Biochemist: The target is the YciI family protein from Telluribacter, and the binder is a nanobody. Residues are numbered sequentially along each chain.
Target sequence: MLYVIHAYDYTDEQALQRRLEVRPQHLETVRQLKADGHFVIGGALLSPDDQMIGSMMVVDFADETSLRQWLDHDPYVQGRVWEKIDVKPFREAKV
Starting nanobody sequence: DVQLQASGGGSVQAGGSLRLSCVASQNILDRYIMGWYRQVPGSQRERVALIFKESTDYAGSVEGRFTISRDNAKNSIYLQMNNLKPEDSAVYYCRARYKDSYWGQGTQVTVSS

In silico complex, binder last:
């Protein structure tokens, strides 16, 4: 099942610093997800002034429970980078 | 107070390279997000690149051409600018950001066709 994830960072003055500090570890977990065949596309959400303020990913998991278990170990969750995480089932438009 | 001294600007032809340097007056590189911004007259400063410890981030317009780096022992950051284009012409500023923000004096980069 495909899921779309919209994650939004905390907005305090140190939020970007926390994101940058753990980003190498986050990207490593995403590389592993891709190697395991679970990652479709993703990246940073940007403010109008080109600053990272969140993340979007489309991923393939058996169910939302397994996805939520994986998310709990993401460095951005553990490091208080993502404040809000929205998960929705997703169907790609055939174009 | 933190003072930042930027240098290394100049004129080059399109396709050329320059390396900018920014020296901080204090040992701040492990605490502050360091970065380069640029400004053309009449516009707001735009982010070019950020560095914090091992983590870097680039504006899409410069990714693959510019490299930010740091030397903690010299309290310095650098911007290696390769394959320069006329649209890269601007005054370049270094910035140190934590709970507060400090800016260096600008250094002019001019890229001619």
């Amino acid at each position: 099942m495909l899921y779309v994830i919209h994650a939004y960072d905390y907005t305090d003055e140190q939020a970007l610093q926390r994101r940058l500090e753990v980003r190498p570890q986050h990207l490593e977990t995403v590389r592993q997800l891709k190697a395991d065949g679970h990652f479709v596309i993703g990246g940073a959400l940007l403010s109008p002034d080109d600053q990272m303020i969140g993340s979007m990913m489309v991923v393939d998991f058996a169910d939302e429970t397994s996805l939520r278990q994986w998310l709990d170990h993401d460095p951005y969750v553990q490091g208080r980078v993502w404040e809000k995480i929205d998960v929705k089932p997703f169907r790609e438009a055939k174009v | 107070d933190v003072q930042l001294q930027a240098s290394g600007g100049g004129s080059v032809q399109a396709g050329g390279s320059l390396r900018l340097s920014c020296v901080a007056s204090q040992n701040i590189l492990d605490r502050y997000i360091m970065g380069w911004y640029r400004q053309v007259p009449g516009s707001q400063r735009e982010r070019v690149a950020l560095i914090f410890k091992e983590s870097t981030d680039y504006a899409g317009s410069v990714e693959g051409r510019f490299t930010i780096s740091r030397d903690n022992a010299k309290n310095s950051i650098y911007l290696q600018m390769n394959n320069l284009k006329p649209e890269d012409s601007a005054v370049y500023y270094c910035r140190a950001r934590y709970k507060d923000s400090y800016w260096g004096q600008g250094t002019q980069v001019t890229v001619s066709s």
Every structure and every effect on binding discussed here is computed by a model, not measured. The first mutant carries one swap in CDR2, A59R. What does it do?

Structural biologist: The modelled interface improves. Ala59 sits at the edge of the target's Asp50, and Arg59 also makes only slight contact there, while the binder's Arg47 stops packing on that aspartate. The contacts explain little, though a positive charge near Asp50 is plausibly helpful. A59R joins the parent sequence.

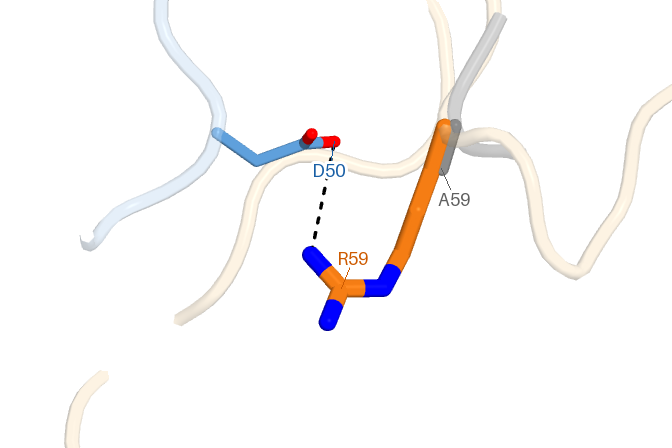
Close-up of A59R, with the old side chain gray, the new one orange and the target's Asp50 blue. Only one of the repeated predictions is pictured each time, with dashes for its possible hydrogen bonds; only those that persist from model to model count as bonds in the text.

Biochemist: Next, a mutant with four swaps: R31E and I33L in CDR1, F52S and D57S in CDR2.

Structural biologist: Computed binding goes down sharply, and the model no longer places the binder with confidence. In the parent sequence, Ile33 packs on the target's Leu16, Gln17 and Leu20, Phe52 packs on Gln17, Leu20 and Glu21, and Asp57 packs on Met52. Arg31 gives a backbone hydrogen bond to Gln17. Replacing Phe52 with small, polar serine may cost much of that packing, but the four swaps can't be separated. The parent sequence stays.

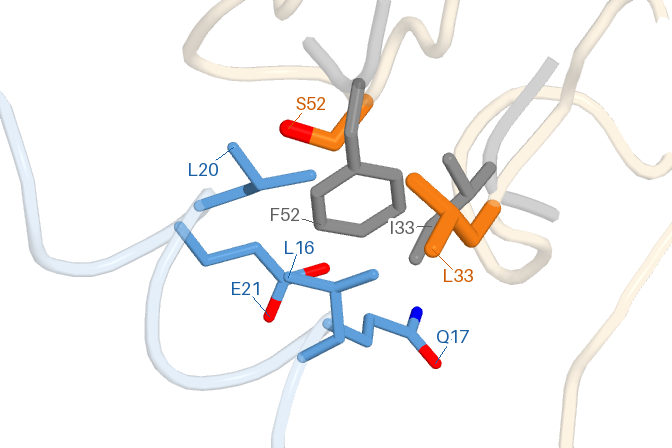
Close-up of I33L and F52S, with the target's Leu16, Gln17, Leu20 and Glu21.

Biochemist: What about I33M in CDR1, L50I and D57F in CDR2, and R97Q in CDR3, all together?

Structural biologist: This combination is computed to be favorable. Met33 keeps the packing of Ile33. Ile50 now packs on the target's Leu16 and Leu20, where Leu50 made only marginal contact, and Phe57 reaches Leu46 as well as Met52. Gln97 lies lightly against Glu13 and Gln17. Arg59 now packs on Asp50, while Arg47 gives up its salt bridge with Asp50 and turns to Gln51. The added nonpolar contact probably outweighs that loss, though no single swap can claim the gain. All four enter the parent sequence.

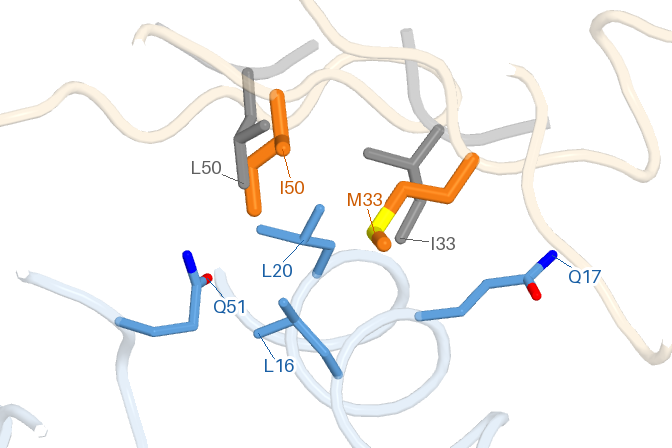
Close-up of I33M and L50I, with the target's Leu16, Gln17, Leu20 and Gln51.

Biochemist: Now F52Y, F57D and R59A in CDR2, with Y98G in CDR3.

Structural biologist: The predicted effect is negative. Tyr52 keeps the packing of Phe52 and adds a hydrogen bond to the target's Gln17. Against that, Asp57 no longer packs on Leu46, and Ala59 loses the packing on Asp50. Gly98, like Tyr98, makes only light contact with Gln14 and Gln17. Lost nonpolar and charged contacts may outweigh the new hydrogen bond, but the swaps came together. None is kept.

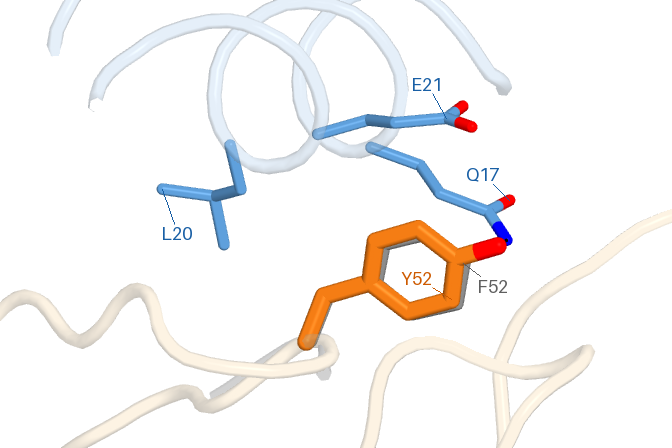
Close-up of F52Y, with the target's Gln17, Leu20 and Glu21.

Biochemist: The next mutant changes four CDR2 positions: I51M, F52I, F57I and R59V.

Structural biologist: The modelled interface deteriorates badly, without a reliable pose to compare. At stake are Phe52 on the target's Gln17, Leu20 and Glu21, Phe57 on Leu46 and Met52, and Arg59 on Asp50; Ile51 only grazes Leu20. The group removes two aromatic rings and a positive charge, a likely but unseparated cause. The parent sequence is unchanged.

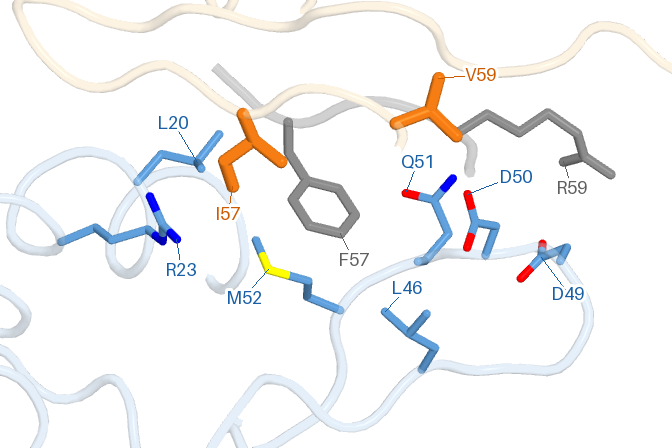
Close-up of F57I and R59V, with the target's Leu20, Arg23, Leu46, Asp49, Asp50, Gln51 and Met52.

Biochemist: Consider M33I, F52Y, F57D and Y98G, with Arg59 left in place.

Structural biologist: Computed binding goes down again. Ile33 packs just as Met33 does, and Tyr52 gains hydrogen bonds to the target's Gln17 and Glu21. However, Asp57 loses Leu46, Ile50 loses Leu20, and Gly98 has no steady contact. Less nonpolar packing is the likelier reason, though the swaps remain entangled. The mutant is dropped.

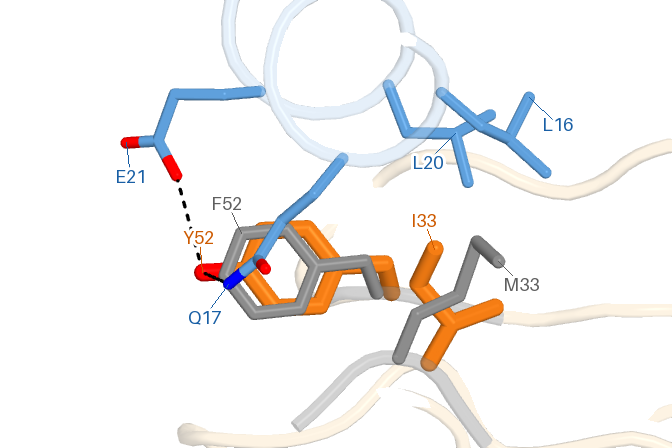
Close-up of F52Y and M33I, with the target's Leu16, Gln17, Leu20 and Glu21.

Biochemist: And Y32T in CDR1 with I51G, S55V and F57V in CDR2?

Structural biologist: It is computed to be strongly unfavorable, and the binding pose becomes uncertain. Ser55 packs on the target's Leu20 and its side chain hydrogen-bonds to that residue's backbone; valine cannot make such a bond. Phe57 also gives way to a smaller side chain, while Tyr32 and Ile51 had only slight contacts. Which swap matters most is unknown. The parent sequence stands.

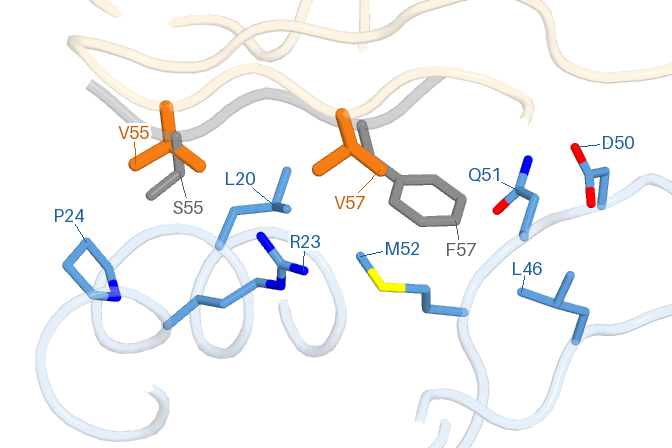
Close-up of F57V and S55V, with the target's Leu20, Arg23, Pro24, Leu46, Asp50, Gln51 and Met52.

Biochemist: Take position 55 alone, then: S55R.

Structural biologist: The predicted effect is strongly negative, and confidence in the pose is lost. Here one swap is responsible. Ser55 is small and sits against the target's Leu20; arginine is probably too large for that spot. Serine stays.

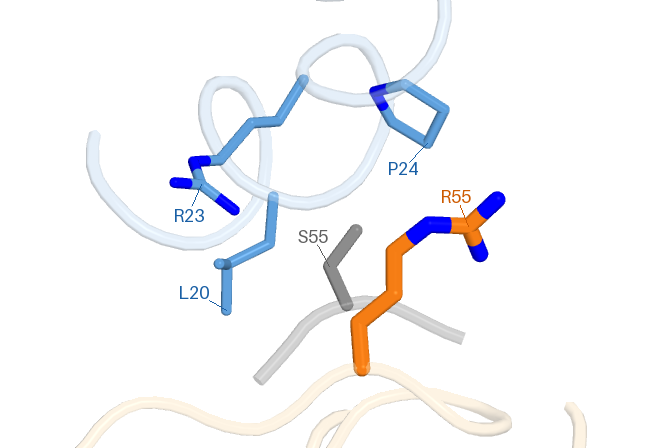
Close-up of S55R, with the target's Leu20, Arg23 and Pro24.

Biochemist: At position 52, how does F52L behave by itself?

Structural biologist: The modelled interface deteriorates. Leu52 still packs on the target's Leu20 and Glu21 but not on Gln17. Nearby, Phe57 loses Leu46 and Arg59 loses Asp50. Leucine is nonpolar but lacks the flat aromatic ring, which may be why it covers less of the helix. Phe52 is retained.

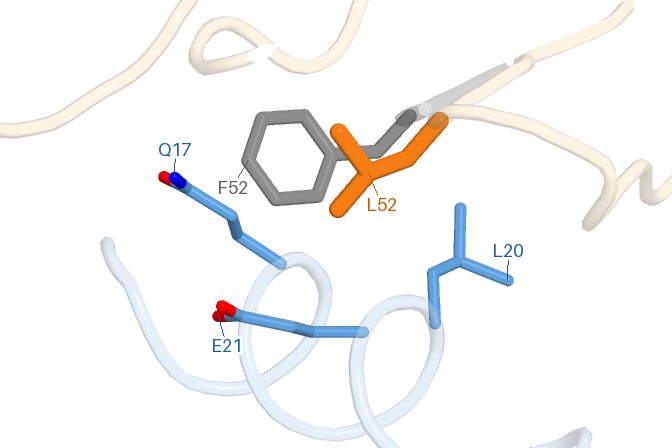
Close-up of F52L, with the target's Gln17, Leu20 and Glu21.

Biochemist: Back to position 55, with S55Q.

Structural biologist: Computed binding drops steeply, even though Gln55 keeps the contacts of Ser55 with the target's Leu20 and adds a hydrogen bond to Arg23. The surroundings change: Lys53 loses its salt bridge with Glu21, Ile50 loses Leu20, and Phe57 trades Leu46 for Leu20 and Arg23. The longer side chain probably disturbs its neighbours. The swap is not adopted.

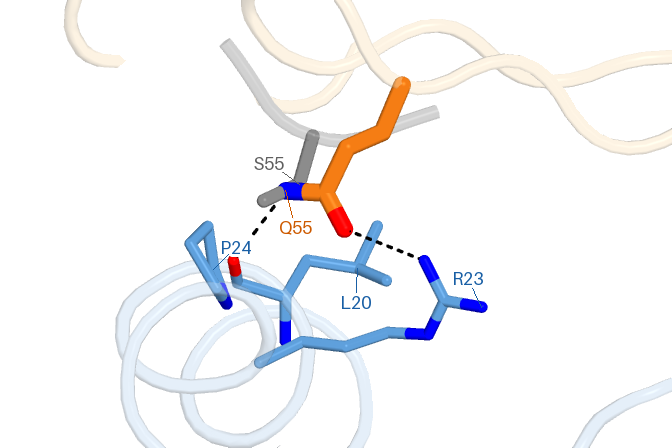
Close-up of S55Q, with the target's Leu20, Arg23 and Pro24.

Biochemist: Next come R31K and M33I in CDR1, F57D in CDR2 and K99R in CDR3.

Structural biologist: This mutant is computed to be unfavorable. Lys31 keeps the backbone hydrogen bond to the target's Gln17, Ile33 packs like Met33, and Arg99 touches Glu13 and Gln14 as lightly as Lys99. The visible losses are Asp57's packing on Leu46, Arg59's on Asp50, and a backbone hydrogen bond from Gly60 to Asp50. An acidic residue at 57, near Asp50, may be unwelcome, but the grouping leaves doubt. Nothing carries over.

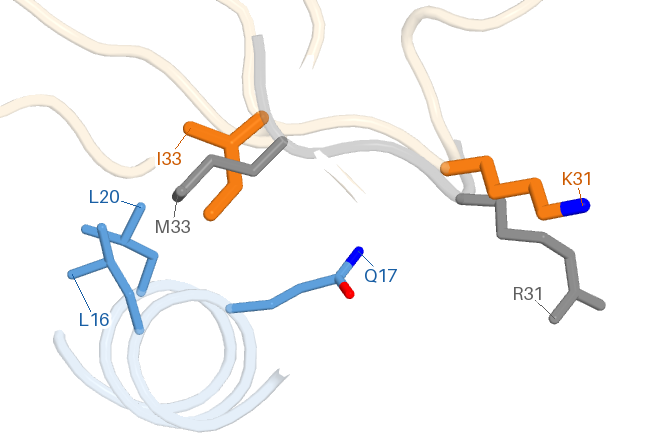
Close-up of M33I and R31K, with the target's Leu16, Gln17 and Leu20.

Biochemist: Does K99Y, alone in CDR3, change the picture?

Structural biologist: Yes, the predicted effect is negative, which the contacts don't explain. Tyr99 packs on the target's Gln14, where Lys99 had only light contact with Glu13 and Gln14, and Tyr98 gains a backbone hydrogen bond to Gln14. Losing a positive charge near Glu13 is one possible reason. Lys99 remains.

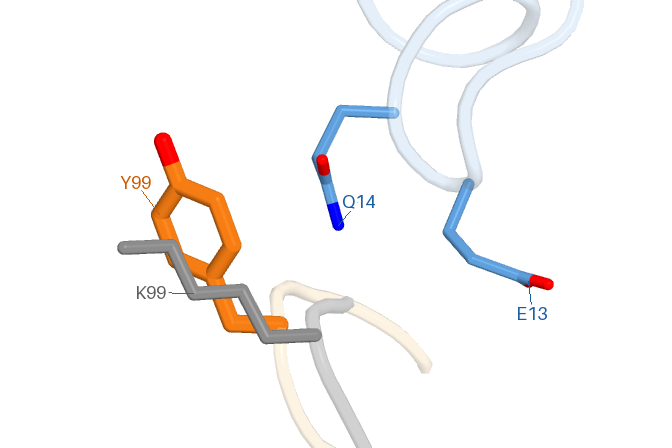
Close-up of K99Y, with the target's Glu13 and Gln14.

Biochemist: Now R31H, I50V, F57V and Y98V, spread over the three CDRs.

Structural biologist: Computed binding falls far, with no dependable placement of the binder. Ile50 packs on the target's Leu16 and Leu20, and Phe57 on Leu46 and Met52. Valine is smaller than either, so reduced packing is a reasonable guess, but the changes at 31 and 98 are not isolated. The parent sequence holds.

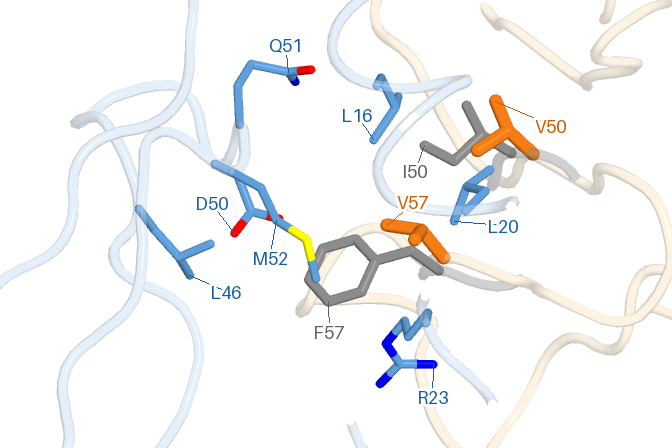
Close-up of F57V and I50V, with the target's Leu16, Leu20, Arg23, Leu46, Asp50, Gln51 and Met52.

Biochemist: What of S55Y, a single swap?

Structural biologist: The modelled interface deteriorates severely, and its pose can't be trusted. Ser55's contacts with the target's Leu20 are again the ones at risk. Tyrosine is much larger than serine, so lack of room is the likely problem. Ser55 is kept.

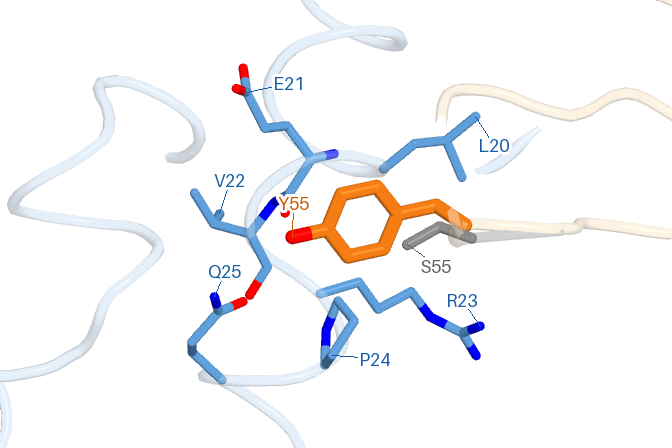
Close-up of S55Y laid onto the earlier design's pose, with the target's Leu20, Glu21, Val22, Arg23, Pro24 and Gln25.

Biochemist: Then Y32R, I50K, F57V and Y98K together?

Structural biologist: The predicted effect is strongly negative, and the complex is no longer modelled confidently. I50K puts a charge where isoleucine packs on the target's Leu16 and Leu20, a poor match for nonpolar neighbours. F57V, Y32R and Y98K may contribute too. All four are discarded.

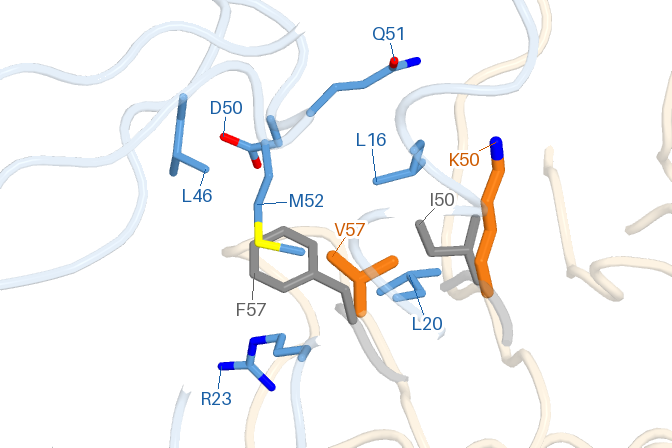
Close-up of F57V and I50K, with the target's Leu16, Leu20, Arg23, Leu46, Asp50, Gln51 and Met52.

Biochemist: How about R31Y, I51L, R59S and Y98R?

Structural biologist: Computed binding is far lower, yet most listed contacts survive. Tyr31 keeps the backbone hydrogen bond to the target's Gln17, Leu51 still brushes Leu20, and Arg98 lies near Glu13, Gln14 and Gln17. Only Arg59's packing on Asp50 fades with serine. Losing that charge may hurt, but it hardly accounts for so large a drop. The parent sequence is unaltered.

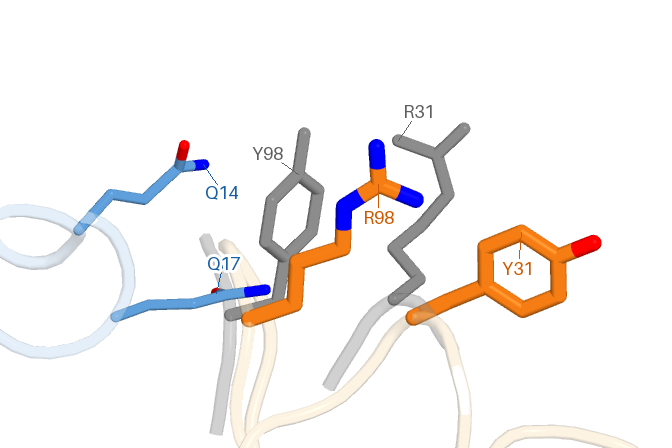
Close-up of Y98R and R31Y, with the target's Gln14 and Gln17.

Biochemist: Next, four CDR2 swaps: I50L, S55G, F57D and R59A.

Structural biologist: They are computed to be highly unfavorable together, and the pose is unreliable. Gly55 has no side chain to hydrogen-bond to the backbone of the target's Leu20, and Asp57 and Ala59 replace residues that pack on Leu46, Met52 and Asp50. Several losses probably add up; none can be singled out. The mutant is set aside.

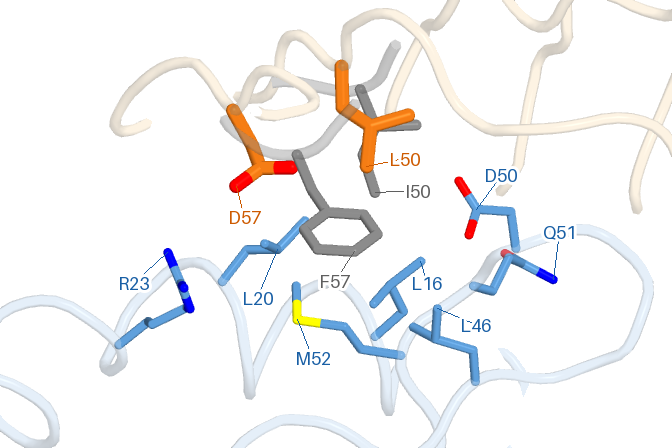
Close-up of F57D and I50L, with the target's Leu16, Leu20, Arg23, Leu46, Asp50, Gln51 and Met52.

Biochemist: Position 57 by itself: F57Y?

Structural biologist: The modelled interface worsens greatly. Tyr57 still packs on the target's Met52 but loses Leu46. The ring is kept, so the added polar hydroxyl is the likely difference beside these nonpolar residues. Phe57 stays.

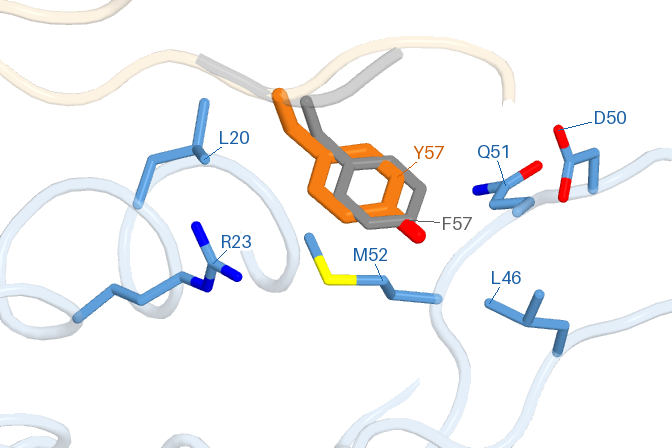
Close-up of F57Y, with the target's Leu20, Arg23, Leu46, Asp50, Gln51 and Met52.

Biochemist: And Y98T, alone in CDR3?

Structural biologist: Computed binding goes up. Tyr98 only skims the target's Gln14 and Gln17, whereas Thr98 hydrogen-bonds to both. A small polar side chain seems to suit these two polar glutamines better than a large ring. Y98T enters the parent sequence.

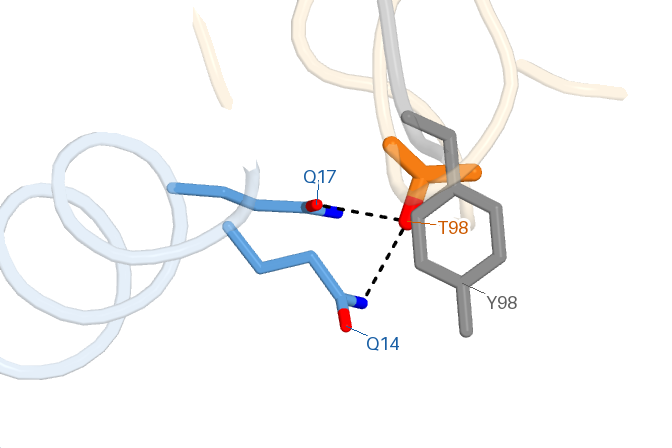
Close-up of Y98T, with the target's Gln14 and Gln17.

Biochemist: Which sequence is the overall best, and what does it carry?

Structural biologist: It is this latest one, with A59R, I33M, L50I, D57F, R97Q and Y98T. Its interface is modelled with confidence and predicted to be far better than the starting one.
Final nanobody sequence: DVQLQASGGGSVQAGGSLRLSCVASQNILDRYMMGWYRQVPGSQRERVAIIFKESTFYRGSVEGRFTISRDNAKNSIYLQMNNLKPEDSAVYYCRAQTKDSYWGQGTQVTVSS

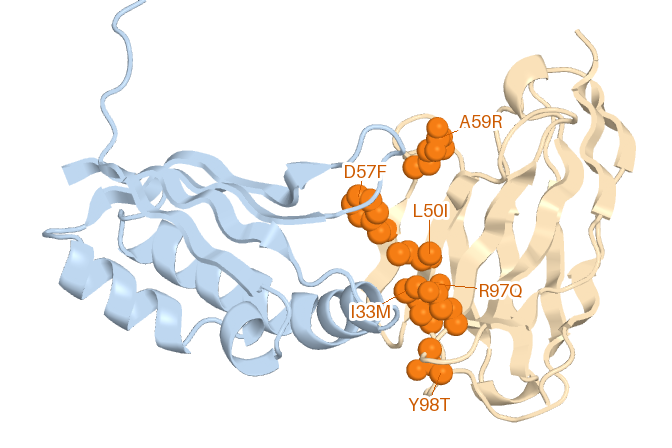
The whole final complex, target pale blue and binder pale orange, with side chains that differ from the start as orange spheres.

Biochemist: So what does this target want from a binder?

Structural biologist: The predictions favor a nonpolar patch against the target's helix: Met or Ile at 33 and Ile at 50, facing Leu16 and Leu20. Position 52 needs phenylalanine; leucine alone is worse, and tyrosine appears only in losing groups. Position 57 also favors phenylalanine, over Leu46 and Met52. Tyrosine there is clearly unfavorable, while aspartate, valine and isoleucine fail only in company.

Position 55 should stay serine: arginine, glutamine and tyrosine each fail alone, so avoid bulk there, even when it brings an extra hydrogen bond. Around the edges, polarity and charge matter more. Arg59 suits Asp50, Thr98 suits Gln14 and Gln17, and Lys99 is preferred over tyrosine. Lys53, never varied, forms a salt bridge with Glu21 and is sensibly left alone. Arg31 bonds to Gln17 through its backbone, so its side chain preference remains unsettled.